The target is a bacterial thioredoxin-like fold domain-containing protein.

Target sequence: MHIEVIGLDPPCVKCNKLLENAKKAVQTLGIDANVEKKWTLSKEIRNKYGLLLSPALVIDGVVVAQGKVYTSKRIASLLS

Starting binder sequence: SEAEAIFLLNYELSLRAILDARVELGAIEEDLSRRTKRRVVRRARRIFRRERRRANRRMGGKINRRDADEVFDLIASQFMAQ

This is the structural model for those sequences.
């Protein structure tokens, strides 16, 4: 399972919070997931997903949220 | 290209302005009311215009004001639609 938390560089408070919440959700579920932080305007992210609102959450290549900070509980329910 | 770089700069400034406005207004919730989103956009536009002017000086006047406002309006529209 691959989780991408996509935000601004240098990071914003909201971007860091989403990353923190994603990591907590993975830890809480005890699942084997790779959580990576990526830059919204990187060529990789623009090619994969287009221009996203920040912060954004991507789970296994599916953009599940953008411009929002999902709670760890909400993220855990998406991972279940 | 220079045009692409300027577009991406305005895009980043717009995203950052919206996030800064949310923090300033305490509009940090997962879901925002339409009224709150409008307040955020109004504040963000002021922040964006200030930061665009600052960036324009660094770029030697290469940032067209109308083009920059169009990028901000695009992102604000996407933000309002969530």
């Amino acid at each position: 399972m691959h989780i991408e938390v996509i935000g601004l560089d240098p990071p914003c408070v909201k971007c860091n919070k989403l990353l923190e919440n994603a990591k907590k959700a993975v830890q809480t579920l005890g699942i084997d997931a790779n959580v990576e932080k990526k830059w919204t305007l990187s060529k990789e992210i623009r090619n994969k997903y287009g221009l996203l609102l920040s912060p954004a959450l991507v789970i296994d290549g599916v953009v599940v949220a953008q411009g929002k900070v999902y709670t760890s509980k909400r993220i855990a329910s998406l991972l279940s | 290209s220079e045009a692409e770089a300027i577009f991406l700069l305005n895009y980043e400034l717009s995203l950052r302005a919206i996030l800064d406005a949310r923090v300033e207004l305490g509009a940090i919730e997962e879901d925002l009311s339409r009224r709150t989103k409008r307040r955020v956009v109004r504040r963000a536009r002021r922040i964006f215009r200030r930061e665009r002017r600052r960036a324009n000086r660094r770029m030697g006047g290469k940032i067209n004001r109308r083009d920059a406002d169009e990028v901000f309006d695009l992102i604000a529209s996407q933000f309002m639609a969530q």

All structures and binding outcomes here are computed predictions, and none has been measured.

Q: If the starting binder, our first incumbent, acquires E12K, which way does binding move?

A: Downward, by prediction, so the incumbent stays. E12, on the binder's first helix, rests against target L41. With lysine there, the mutant cannot be placed reliably on the target, so its contacts are unknown. The reversed charge may be responsible.

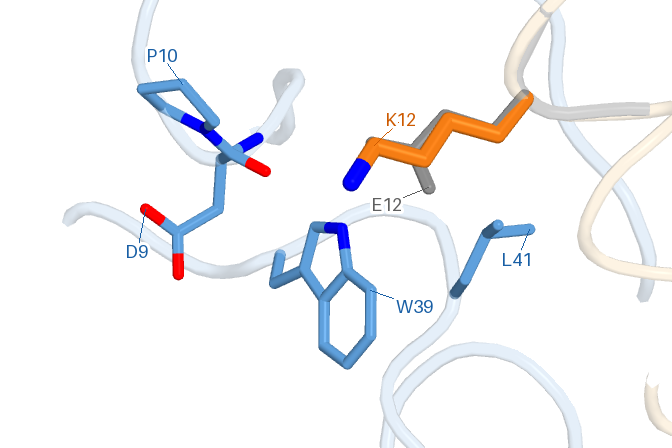
E12K is overlaid on the earlier design's pose near target D9, P10, W39 and L41, with the old side chain gray, the new one orange and target residues blue. Each close-up shows one of several predicted models, with close polar atoms joined by dashes; a bond that most other predictions lack is treated as absent in the text.

Q: Would Q78R be a gain or a loss for binding?

A: A predicted gain, and the mutant becomes the incumbent. Q78, on the binder's third helix, lies against target L53. Arginine keeps that contact and adds hydrogen bonds to target Q66 and the backbone of target L51. Its longer reach and donor-rich tip probably suit these acceptors.

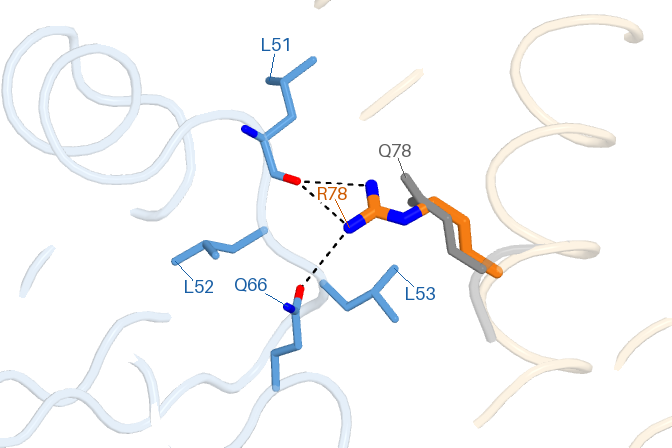
Q78R is shown with target L51, L52, L53 and Q66.

Q: What is I75V likely to do to binding?

A: Enhance it greatly, the prediction says, and the swap is carried forward. At this third-helix position, isoleucine and valine both merely graze target L53. Elsewhere, the backbone of binder Q82 gains a hydrogen bond to target K68. The helix may settle differently, but the local contacts do not explain so large an effect.

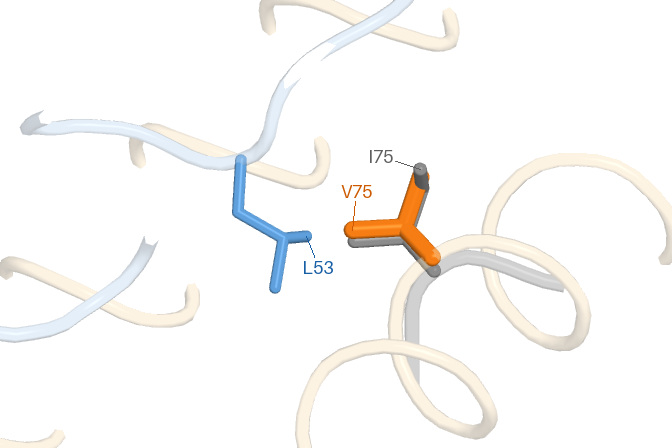
I75V is shown beside target L53.

Q: Should I expect R22Q to leave binding intact, or change it?

A: Expect a change for the better, making this mutant the incumbent. Binder R22, on the first helix, hydrogen-bonds to the backbone of target G67, but in the starting model it also puts a positive charge near target K14. Glutamine gives up that bond, lying against the lysine and hydrogen-bonding to it instead. Replacing a repelling charge with a neutral partner plausibly explains the gain, even though binder I28 loses touch with the same lysine.

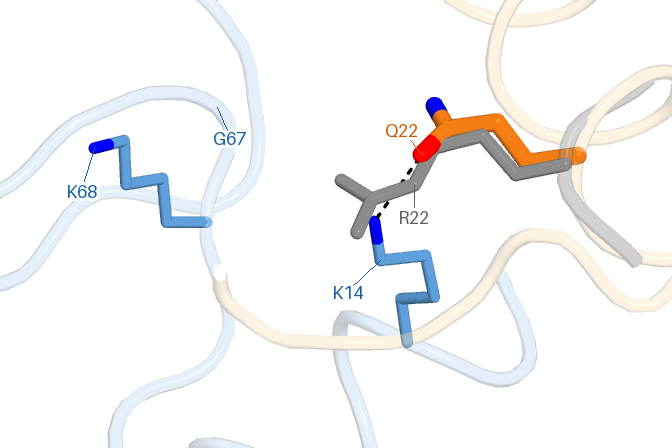
R22Q is shown with target K14, G67 and K68.

Q: Does the L8S mutant bind more tightly or more loosely than the incumbent?

A: Far more loosely, as modelled, so it is dropped. The binder's L8, on the first helix, leans on target R46, whereas serine hardly reaches target L41 or R46. Binder E4 also loses its salt bridge to target R46, and binder Y11 its hydrogen bond to the target L51 backbone. Leucine's bulk seems to support this whole patch.

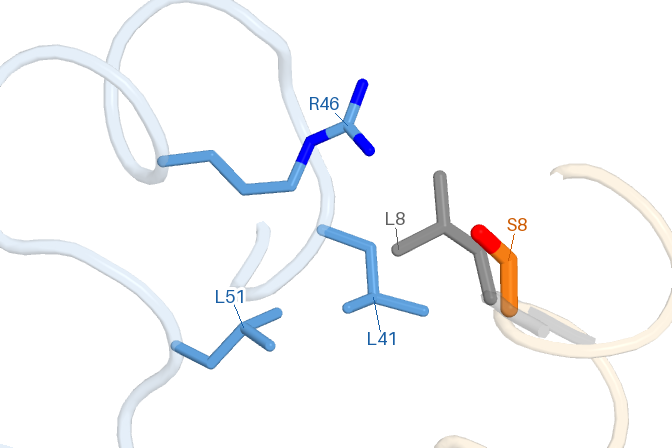
Binder swap L8S is shown with target L41, R46 and L51.

Q: L19I: keep or toss, binding-wise?

A: Either, since predicted binding is about the same, and the incumbent retains leucine. From the first helix, both isomers nestle against the target's L8, C12, K14 and S54. The site apparently cares little about where this side chain branches.

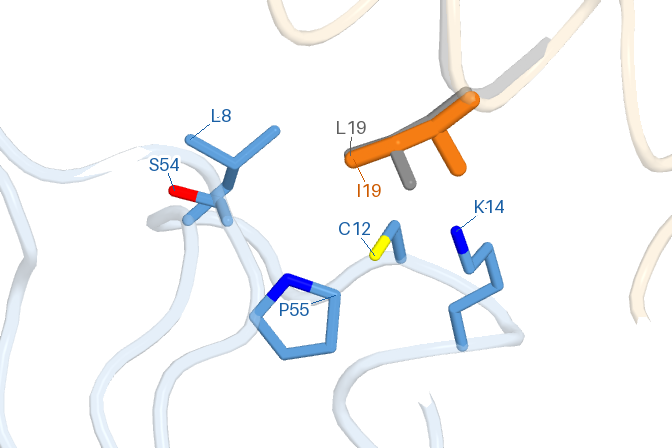
L19I is shown among target L8, C12, K14 and S54.

Q: Suppose the incumbent acquires D31W. Where does binding go?

A: Probably nowhere: the prediction stays flat, and the swap is not adopted. Binder D31, in a loop, forms a salt bridge with target K68, while tryptophan finds no lasting partner. That bridge seems dispensable, as ion pairs often are when water competes for them.

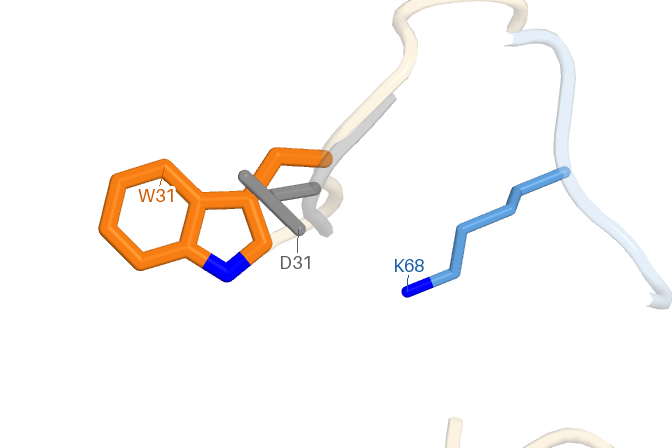
D31W is shown beside target K68.

Q: Would E30N count as a gain or a loss for binding?

A: A computed loss, so glutamate stays. In the same binder loop, E30 lies against target Y70 and R74 and forms a salt bridge with the arginine. The shorter, neutral asparagine instead touches target K68 and hydrogen-bonds to the target V69 backbone, while binder Q82 loses its backbone bond to target K68. The new contacts apparently cannot replace the old ones.

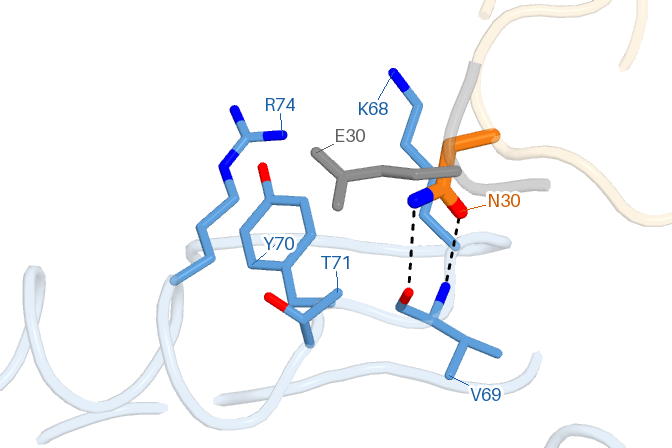
E30N is shown with target K68, V69, Y70 and R74.

Q: What effect is L8D likely to have on binding?

A: It is predicted to diminish it sharply, and the mutant is set aside. Aspartate replaces leucine's packing against target R46 with a salt bridge. However, binder E4 loses its own bridge to that arginine, and binder Y11 loses its bond to the target L51 backbone. Taken with serine, this suggests that position 8 needs nonpolar bulk, for which a complementary charge is no substitute.

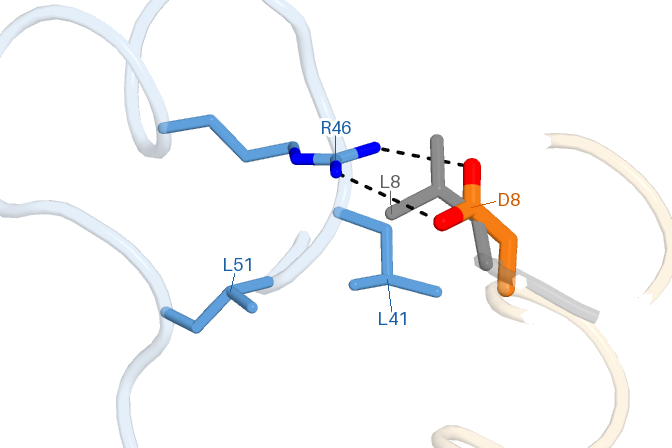
Binder swap L8D is shown with target L41, R46 and L51.

Q: Should I expect binding to stay the same with E4R, or to change?

A: Expect it to change much for the worse, so the incumbent stands. Binder E4, early in the first helix, pairs with the positive charge of target R46. Arginine makes no stable target contact and probably turns that attraction into repulsion.

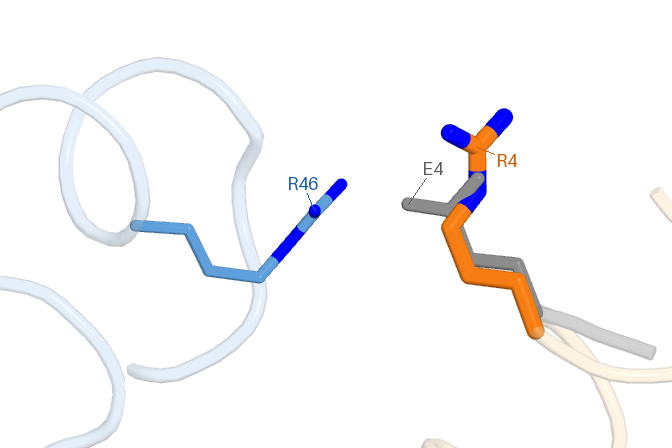
E4R is shown beside target R46.

Q: Could you tell me whether the mutant with both L19N and F79L binds more tightly or more loosely than the incumbent?

A: More tightly, by prediction, and both swaps are carried forward. Binder N19 gives up leucine's contact with target L8 but stays against target C12 and K14, adding hydrogen bonds to that lysine and the target S54 backbone. On the third helix, binder residue 79 only brushes target L53 before and after.

Elsewhere, binder I28 regains target K14, and binder Q82 trades its target L53 contact and its backbone bond to target K68 for a bond to the target Q66 backbone. Asparagine's polar contacts are a tempting explanation, but neither swap is tested alone.

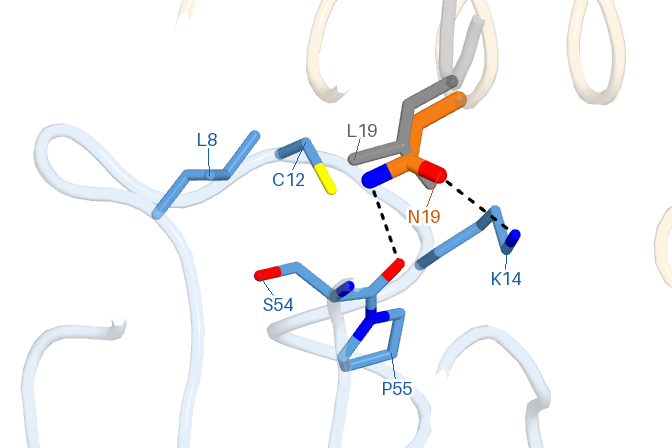
L19N is shown among target L8, C12, K14 and S54.

Q: For binding, is V75M one to keep or to toss?

A: Either would do, as computed binding hardly moves, and valine stays. Methionine settles against target L53, which valine only skims. Binder Y11 gains contact with target T40, and binder R16 bonds to the target D9 backbone. In exchange, binder L8 loses target L41, binder V23 loses target V13, and binder Y11 loses its bond to target L51. These changes may simply cancel.

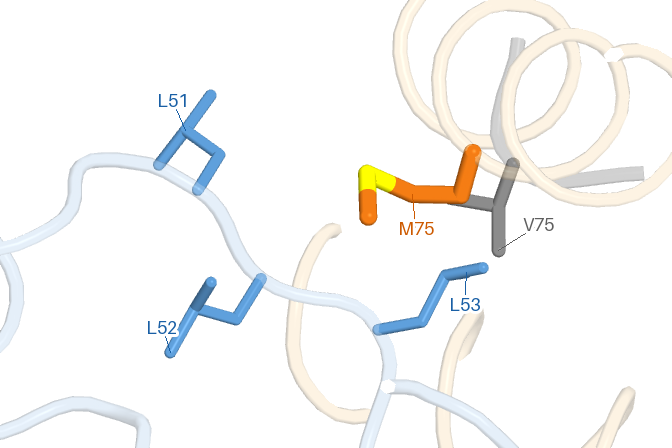
V75M is shown with target L51, L52 and L53.

Q: If the incumbent takes on F7W and Y11M together, in which direction does binding move?

A: Downward in the model, so neither first-helix swap is kept. Binder F7 rests on target L51, while tryptophan has no consistent contact. Methionine preserves binder Y11's packing against target L41 and L51, but cannot make its hydrogen bonds to the backbone of target L51 and L52. Binder E12 also loses target L41, although binder V23 gains target K14 and binder Q82 gains target L53. Either swap, or both, could be responsible.

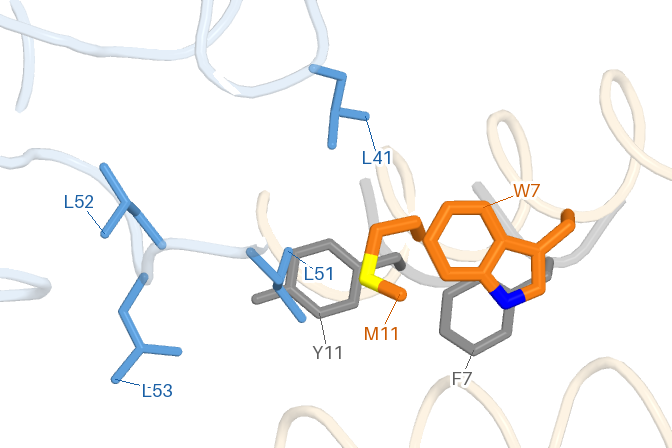
F7W and Y11M are shown with target L41, L51, L52 and L53.

Q: Is R78V a gain or a loss for binding?

A: A predicted loss, so arginine remains. Valine still touches target L53, but the hydrogen bonds to target Q66 and the target L51 backbone disappear, as does binder Y11's bond to that backbone. Together with the earlier glutamine, this suggests that position 78 benefits from long-reaching hydrogen bonds on top of packing.

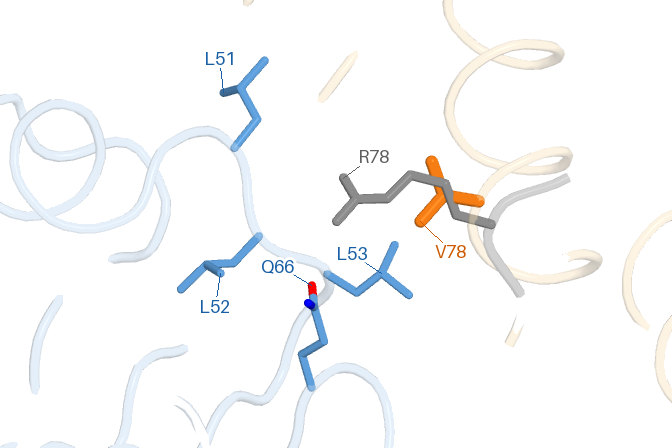
R78V is shown with target L51, L52, L53 and Q66.

Q: What is N19Q likely to do to binding?

A: Diminish it, according to the prediction, so asparagine stays. Glutamine keeps the contacts with target C12 and K14 and the bond to the target S54 backbone, but loses the hydrogen bond to the lysine. Binder E30 gains packing against target R74. The extra methylene probably leaves the amide poorly placed to serve both of its partners.

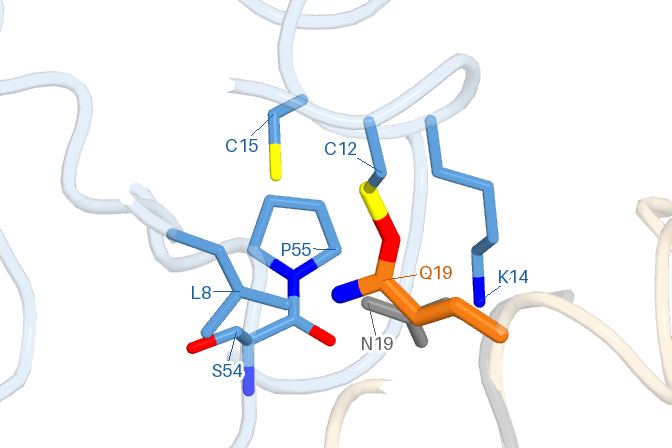
N19Q is shown among target C12, K14 and S54.

Q: Should I expect Y11W to alter binding, or leave it intact?

A: Expect it to stay about intact, with the incumbent keeping tyrosine. Tryptophan still lies on target L51 and bonds to the target L52 backbone, though it lacks tyrosine's contact with target L41 and bond to target L51. An aromatic ring bearing a hydrogen-bond donor appears to be enough here.

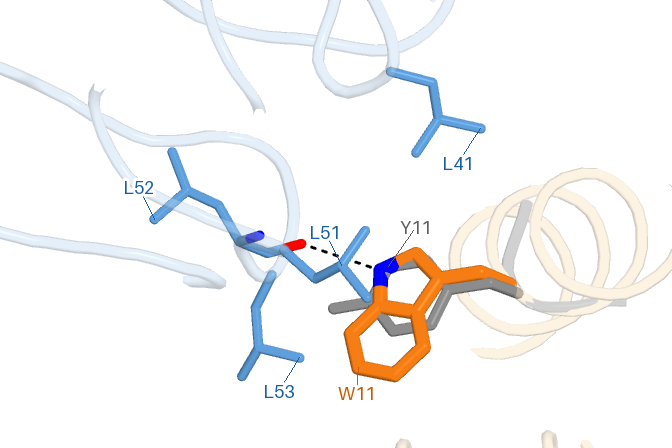
Y11W is shown with target L41, L51, L52 and L53.

Q: With N19Y and Q82L together, does the binder hold the target more tightly or more loosely than the incumbent does?

A: Much more loosely, as computed, and the pair is discarded. Tyrosine still touches target C12 and K14, but replaces asparagine's hydrogen bonds to target K14 and S54 with one to the target V13 backbone. At the binder's tail, leucine lies against target L53, giving up glutamine's contact with target K68 and bond to the target Q66 backbone. Binder Q22 and V23 also lose their packing against target K14 and V13, respectively. The large ring may crowd its site, but the swaps' effects cannot be separated.

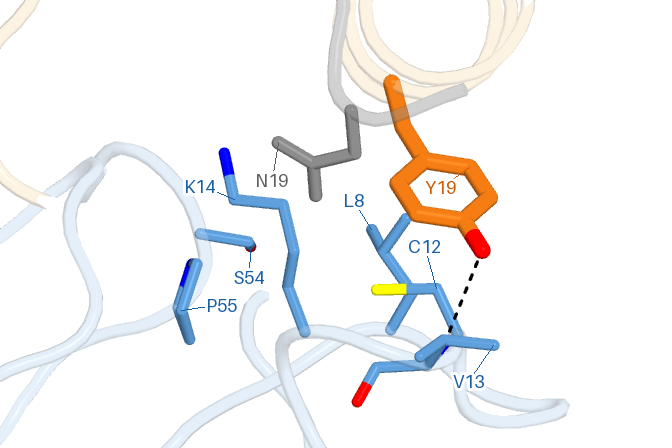
N19Y is shown among target C12, V13, K14 and S54.

The best design overall carries L19N, R22Q, I75V, Q78R and F79L. It is predicted to bind far better than the starting binder, and its interface is modelled with confidence.

Its sequence is: SEAEAIFLLNYELSLRAINDAQVELGAIEEDLSRRTKRRVVRRARRIFRRERRRANRRMGGKINRRDADEVFDLVASRLMAQ

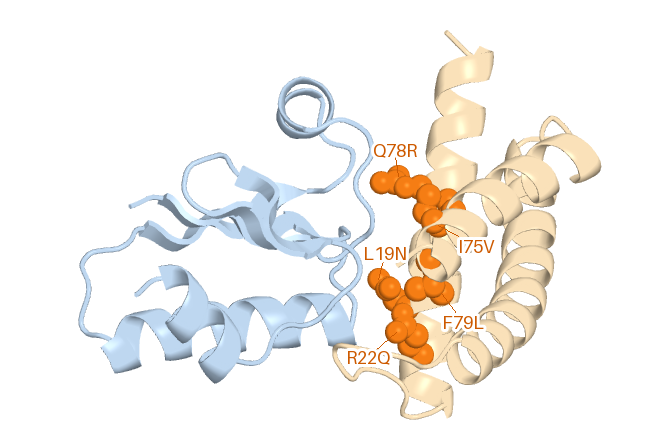
The final complex has the target in pale blue and the binder in pale orange, with side chains that differ from the start as orange spheres.

The predictions favor a binder whose first helix carries most of the interface, helped by a loop and the third helix. Near target R46, they favor glutamate at binder position 4 and leucine's nonpolar bulk at 8. Along target L51 to L53, they favor an aromatic hydrogen-bond donor at binder position 11 and arginine at 78, both reaching the target's backbone. Around target K14, neutral amides fare well: glutamine at binder position 22 and asparagine at 19, though the latter's edge over leucine is seen only alongside F79L. Glutamate at binder position 30 suits target R74, whereas the charge at binder position 31 appears optional. At binder position 75, valine is preferred to isoleucine and methionine does about as well as valine, so size alone is no guide.

The predictions argue against positive charges at binder positions 4, 12 and 22, small polar residues at 8, and side chains too short to keep the polar contacts at 30 and 78. They also disfavor lengthening the amide at 19, and the combinations F7W with Y11M and N19Y with Q82L.